Design review of a nanobody against a putative cupin

The target is a putative cupin domain-containing protein from Pseudomonadota.

Target sequence: MSGNLFAGLPSAPEADEHFEQLHAGAGVRIERIVSTGQCSPPGFWYEQPDDEWVVLLSGSAQLRLADEAAPRMLRPGDWVFIPARARHRVEATDPEQVSVWLAVHLPAATV

Starting nanobody, numbered sequentially along the chain: QVQLVESGGGLVQAGGSLRLSCAASGFTSDDLAMGWYRQAPGKQRELVAAISKNMRIMYADFVEGRFTISRGNAKNTVYLQMNSLSVEDTAVYYCATLPGKYLGMYAEYWGQGTQVTVSS

In silico complex, binder last:
Amino acid sequence: MSGNLFAGLPSAPEADEHFEQLHAGAGVRIERIVSTGQCSPPGFWYEQPDDEWVVLLSGSAQLRLADEAAPRMLRPGDWVFIPARARHRVEATDPEQVSVWLAVHLPAATV
Amino acid sequence: QVQLVESGGGLVQAGGSLRLSCAASGFTSDDLAMGWYRQAPGKQRELVAAISKNMRIMYADFVEGRFTISRGNAKNTVYLQMNSLSVEDTAVYYCATLPGKYLGMYAEYWGQGTQVTVSS
């Protein structure tokens, strides 16, 4: 099975981000995320039990990790490793371009 | 036909723990986004935690690592483990379904709620 991460993108802004699982196996999940200007709801933080490696492929974003003083400004090609349980939120995504992300969720390192 | 049934509420001392459970039935899909809301006296109902059908998990800022949302073996069951409870957590807790494309903000169906009371 194959595909293109830039296929089937929305032609207009939508109320919600689109989350599409591309593959899952051996505790790993791979998903495409498409944003059309959305951000995390006010007062809400993602906090996952798994590690997440995420790359922005188009558009732009501001990603806030709770223990950092300022958001990280992401451009296409930028990636971030978000450890399990690290609280994070998306404070902005590009209001004029579709933002495409690829996220890989991995089991947290055994301790 | 659609039902959400909460359980597990009660009276607990500050610093204590409770585990809330919710079972959903009567839905045509068993792969739902679900969440927990709460409403304190005189306050608006607010989302506490949500889990999407793709297992993305969000928490409200005030949770501060104290609560954990999870799914049971049946995808129509969710739990809320609440630890380190304080008086400010006193509220009616509601289980809710969320639109499939819509993580977080707008509940589609609600349970009747379960009371959580935290005493000092």

Every structure and outcome here is a computed view of the interface, not a laboratory measurement.

The first variant changes binder arginine 56 to lysine, tyrosine 59 to tryptophan and leucine 103 to lysine, and in the model it appears far worse at binding. It has no reliable pose. In the starting design, Arg56 in CDR2 forms salt bridges with target Glu31 and Glu52, hydrogen bonds to His105 and rests against Phe19 and Tyr46. Lysine keeps the charge but lacks arginine's broad, flat hydrogen-bonding head, so it may not serve all those partners, though the other mutations could also be responsible.

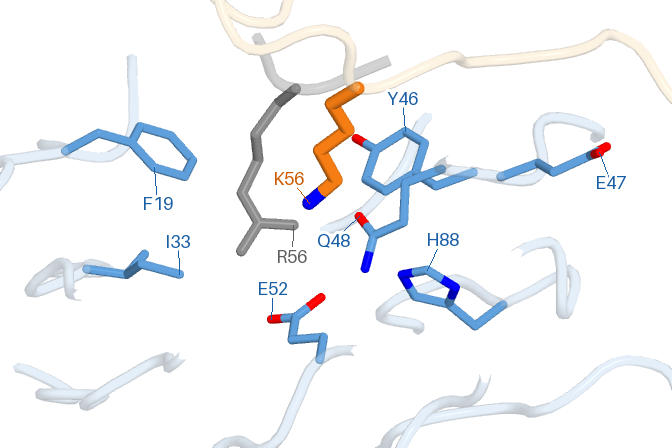
Arginine 56 to lysine, with the old side chain gray, the new one orange and target residues, including Phe19, Tyr46 and Glu52, blue. Dashes in these pictures mark polar contacts in a single prediction; the description keeps to bonds found in a majority of the models.

With isoleucine 57 to aspartate and tyrosine 59 to histidine, predicted binding drops steeply. The original residues pair backbone to backbone with target Glu47 and Trp45, along a strand edge. The variant cannot be placed with confidence; aspartate may be repelled by Glu47, and histidine may not reproduce tyrosine's packing against it.

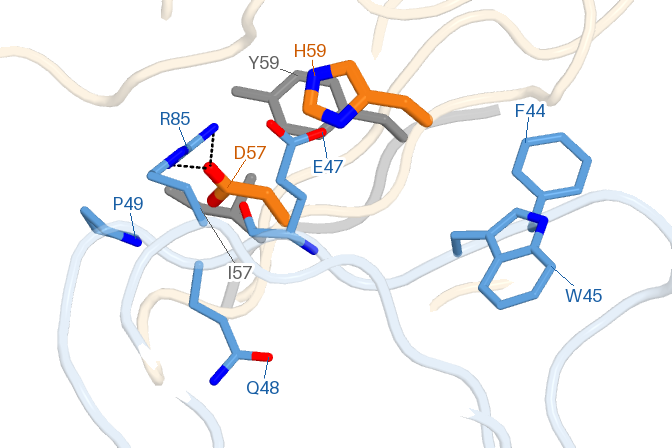
Isoleucine 57 to aspartate and tyrosine 59 to histidine, near target Trp45, Glu47 and Pro49.

Modelled binding with arginine 56 to serine and lysine 101 to isoleucine worsens. Serine still touches target Tyr46 but loses the salt bridges and the bond to His105. Binder residue 101 only grazes the target either way, so the missing arginine is the likelier cause.

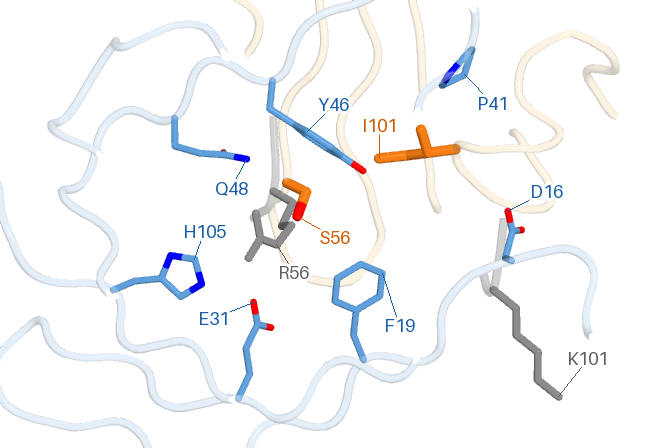
Arginine 56 to serine and lysine 101 to isoleucine, near target Asp16, Glu31 and Tyr46.

Changing isoleucine 57 to histidine, methionine 58 to aspartate and methionine 105 to alanine leaves a much poorer predicted binder, with no dependable pose. The incumbent's Met58 covers target Pro41, Phe44 and Tyr46, and its Met105 shares that nonpolar patch. Burying a charge there while shortening a neighbour is probably costly.

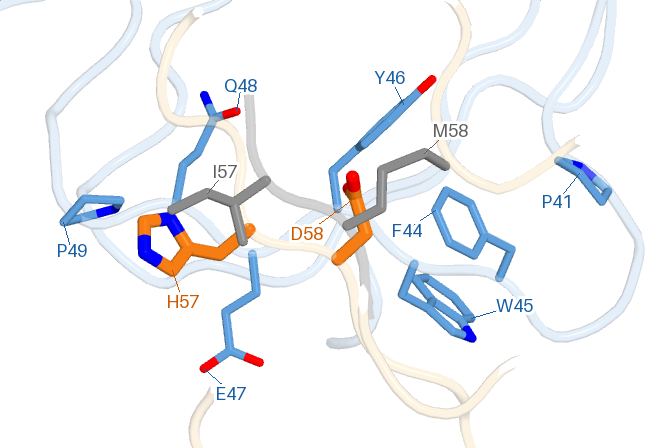
Methionine 58 to aspartate and isoleucine 57 to histidine, near target Pro41, Phe44 and Tyr46.

After arginine 56 to glutamine, isoleucine 57 to valine and leucine 103 to alanine, binding falls sharply, according to the model. No trustworthy pose emerges, but neutral glutamine could not replace the salt bridges to target Glu31 and Glu52. The starting design remains the incumbent.

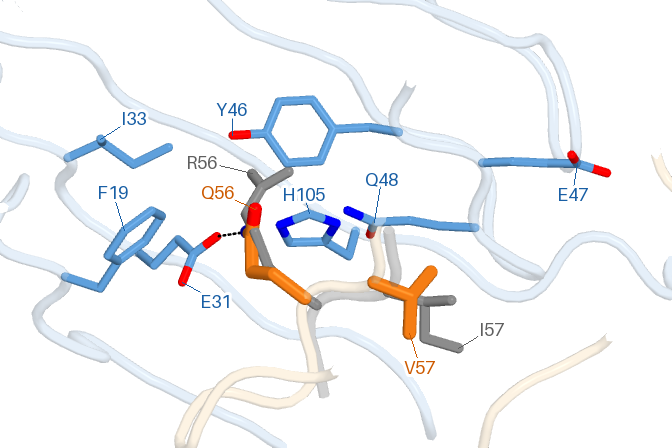
Arginine 56 to glutamine and isoleucine 57 to valine, near target Glu31, Glu47 and His105.

Predicted binding with lysine 53 to tyrosine, asparagine 54 to leucine and isoleucine 57 to arginine improves, and all three are carried forward. Tyr53 hydrogen bonds to the backbone of target Phe19, and Leu54 lays a nonpolar side chain against target Phe19 and Glu20. Arg57 keeps the backbone bonds to target Glu47 and Gln48 and reaches Pro49; its charge may also suit Glu47. The gain cannot be assigned to any one mutation.

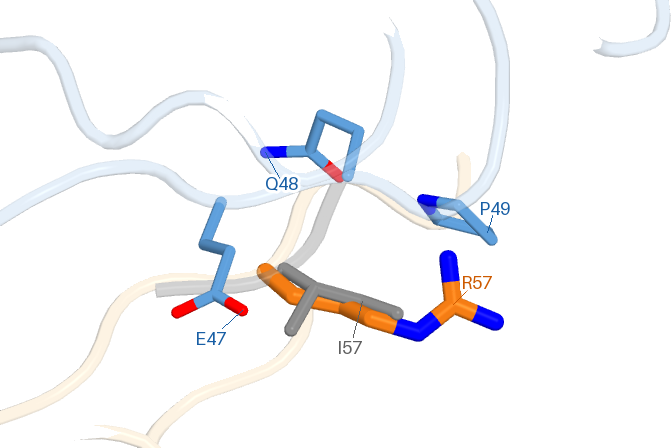
Isoleucine 57 to arginine, beside target Glu47, Gln48 and Pro49.

In the model, arginine 56 to valine with arginine 57 to phenylalanine leaves the binder far worse than the new incumbent. Its placement is uncertain. Short, nonpolar valine offers the target's glutamates no partner, and losing both positive charges probably hurts on this acidic surface.

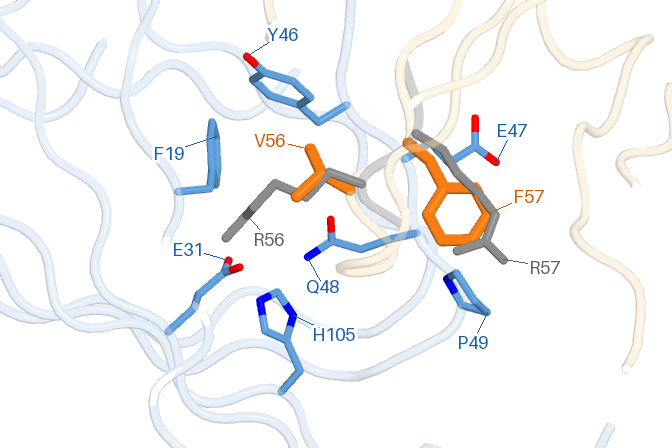
Arginine 56 to valine and arginine 57 to phenylalanine, near target Glu31, Glu47 and Pro49.

With arginine 56 to isoleucine, tyrosine 59 to methionine and proline 99 to arginine, computed binding drops heavily, and no convincing pose is found. Isoleucine cannot make arginine's polar contacts, and methionine removes the ring that lay against target Glu47. Either loss could contribute, as could removing proline's restraint on CDR3.

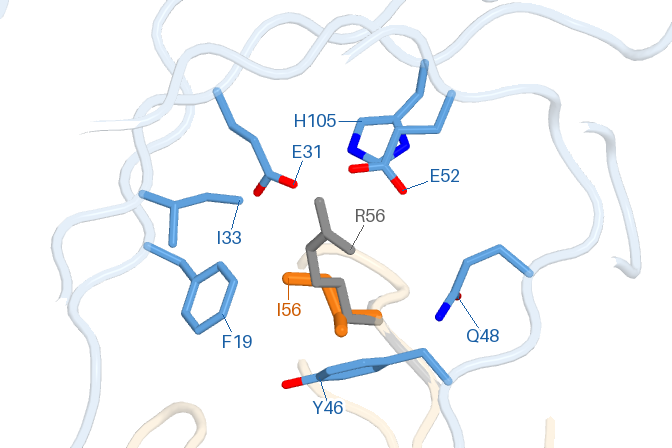
Arginine 56 to isoleucine, overlaid on the earlier design's pose, near target Glu31, Glu52 and His105.

Modelled binding with methionine 58 to leucine and glycine 104 to tyrosine improves, making this variant the incumbent. Leu58 retains contact with target Pro41, Phe44 and Tyr46 and adds Trp45. Tyr104 lies against target Asp16 and Pro41, where glycine had no lasting contact. A branched side chain may fit the aromatic patch better, and the new ring may extend the covered surface.

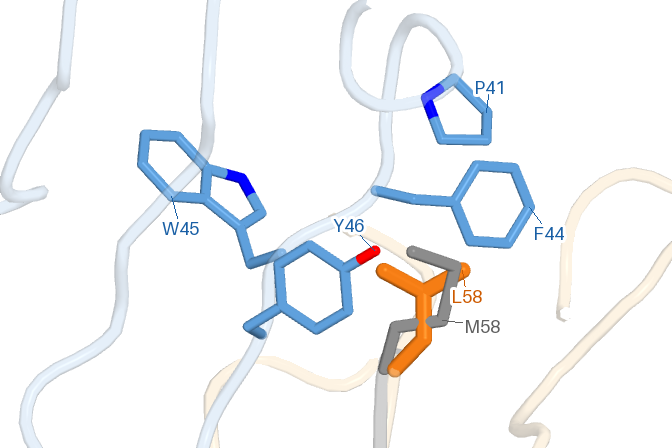
Methionine 58 to leucine, among target Pro41, Phe44, Trp45 and Tyr46.

Changing arginine 56 to tyrosine, arginine 57 to glycine and leucine 103 to isoleucine gives a far weaker predicted binder. Tyr56 packs broadly and hydrogen bonds to target Glu31 and His105, but the salt bridges are gone. Gly57 loses target Gln48 and Pro49, and binder residues 53 and 54 lose their contacts with target Phe19. Extra packing apparently cannot make up for these losses.

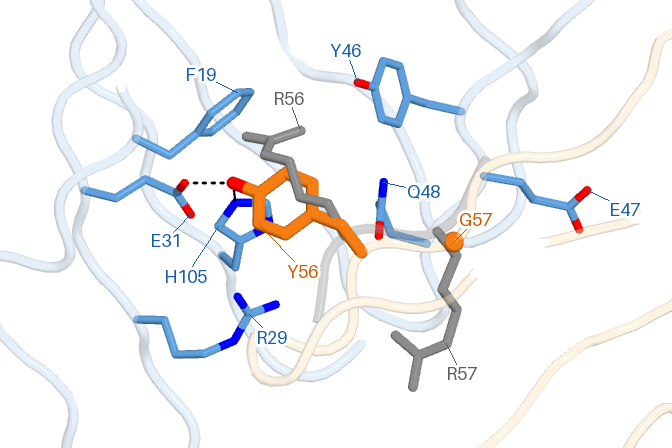
Arginine 56 to tyrosine and arginine 57 to glycine, near target Phe19, Glu31 and His105.

After leucine 54 to threonine, arginine 57 to glutamate and methionine 105 to leucine, modelled binding falls a long way. Glu57 keeps its backbone pairing with target Glu47 but loses Gln48 and Pro49, and the like charges may repel. Thr54 gains a hydrogen bond to target Glu31, while binder Arg56 loses its bond to target His105.

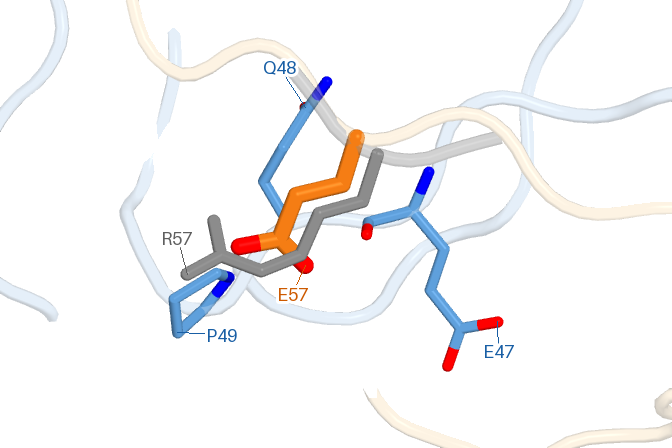
Arginine 57 to glutamate, beside target Glu47, Gln48 and Pro49.

Predicted binding with leucine 32 to tyrosine, tyrosine 102 to glycine and leucine 103 to proline improves, and all three join the incumbent. The contacts do not explain why. Gly102 gives up tyrosine's packing along target Asp16 to Phe19, Tyr32 has no persistent contact, and Pro103 only brushes target Tyr46. Glycine and proline might favor a more suitable CDR3 shape.

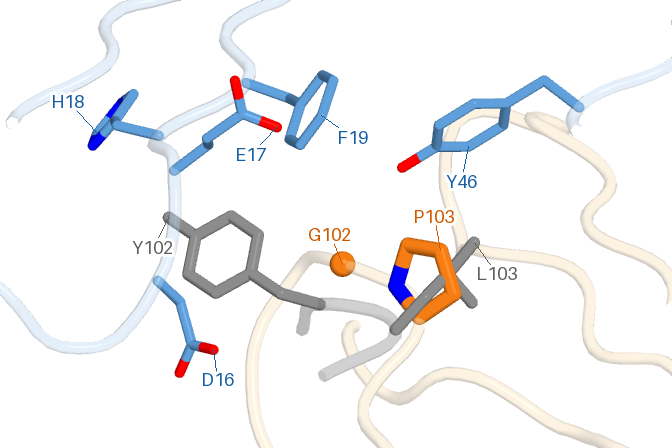
Tyrosine 102 to glycine and leucine 103 to proline, near target Asp16, His18 and Tyr46.

In the model, arginine 57 to lysine, leucine 58 to glutamate and proline 103 to phenylalanine leave binding much worse, without a reliable pose. As with aspartate earlier, an acid at binder position 58 would face the target's nonpolar patch. That is a plausible cause, although neither acid is tested alone.

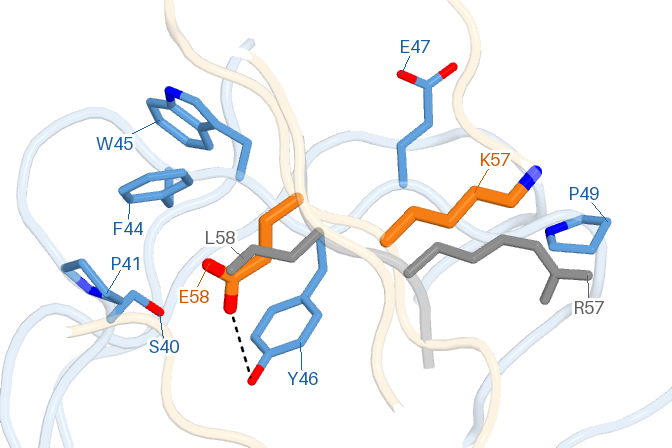
Leucine 58 to glutamate and arginine 57 to lysine, near target Phe44, Tyr46 and Glu47.

With proline 99 to lysine, lysine 101 to arginine and glycine 102 to tyrosine, predicted binding drops sharply. Arg101 now touches target Asp16 and Tyr102 meets target Tyr46, while binder Met105 leaves target Pro41. These shifts hardly explain so large a decline; replacing proline and glycine may disturb the loop.

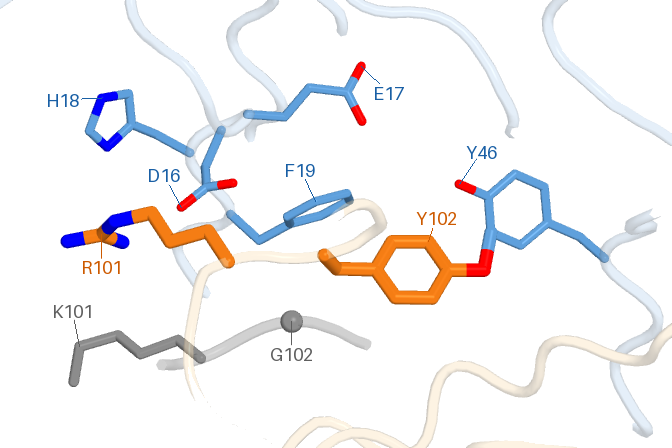
Lysine 101 to arginine and glycine 102 to tyrosine, with the old binder overlaid on the new pose, near target Asp16 and Tyr46.

Computed binding with arginine 57 to alanine, proline 103 to glycine and tyrosine 106 to threonine worsens greatly. Ala57 preserves the backbone bonds but loses target Pro49, suggesting that the side chain matters too. Gly103 gains a backbone hydrogen bond to target Asp16 yet may loosen CDR3. Binder residue 106 has no steady target contact, so any effect there is probably indirect.

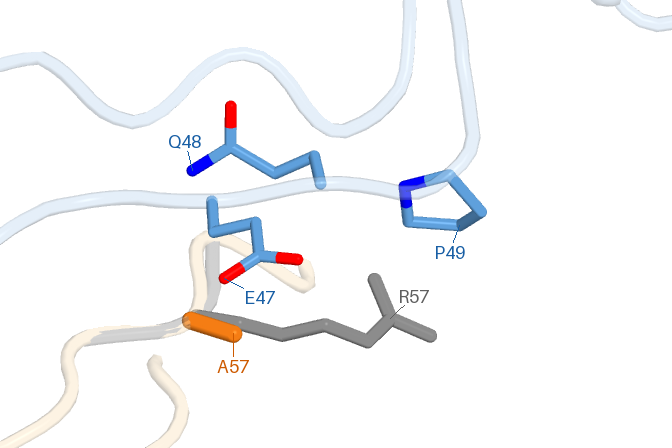
Arginine 57 to alanine, beside target Glu47, Gln48 and Pro49.

Changing leucine 58 to tryptophan, proline 103 to leucine and tyrosine 104 to leucine leaves a weaker predicted binder. Trp58 keeps target Phe44 and Tyr46 but loses Pro41 and Trp45, perhaps because it is too bulky to seat as leucine does. CDR3 gains backbone hydrogen bonds to target Asp16, with no net benefit.

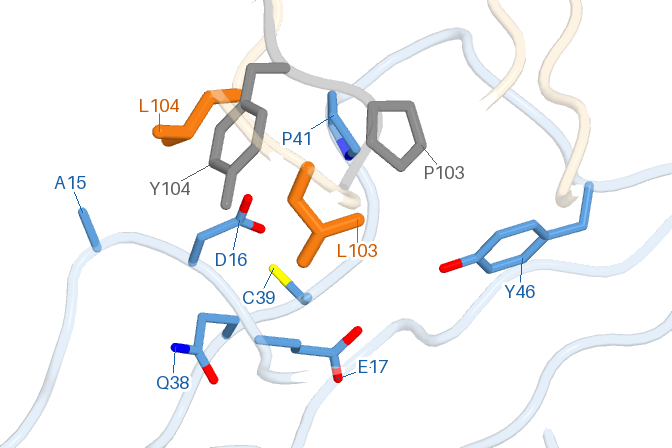
Proline 103 to leucine and tyrosine 104 to leucine, with the old binder overlaid on the new pose, near target Ala15, Asp16 and Gln38.

The best design overall carries Tyr32, Tyr53, Leu54, Arg57, Leu58, Gly102, Pro103 and Tyr104. It is predicted to bind far better than the start, with a confidently modelled interface.

Final sequence: QVQLVESGGGLVQAGGSLRLSCAASGFTSDDYAMGWYRQAPGKQRELVAAISYLMRRLYADFVEGRFTISRGNAKNTVYLQMNSLSVEDTAVYYCATLPGKGPYMYAEYWGQGTQVTVSS

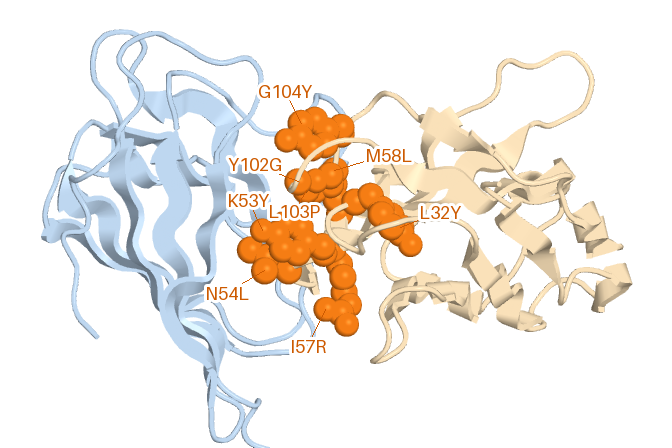
The final complex, with the target pale blue, the binder pale orange and side chains that differ from the start as orange spheres.

The predictions favor an interface carried by CDR2 and the adjoining framework. Binder position 56 calls for arginine, facing target Glu31, Glu52 and His105; every variant replacing it fares worse, though always alongside other mutations. The backbones of binder residues 57, 59 and 61 pair with target Glu47, Trp45 and Gly43, and the best design has arginine, tyrosine and aspartate there. A medium-sized nonpolar side chain such as leucine is favored at 54, against target Phe19, and at 58, on the patch around target Phe44 that binder Leu47, Ala60 and Met105 also cover.

In CDR3, the predictions favor Gly102, Pro103 and Tyr104, and extra contacts from this loop do not reliably help. They argue against acids at 57 or 58, very small residues at 57 and, more tentatively, tryptophan at 58 or replacing Tyr59.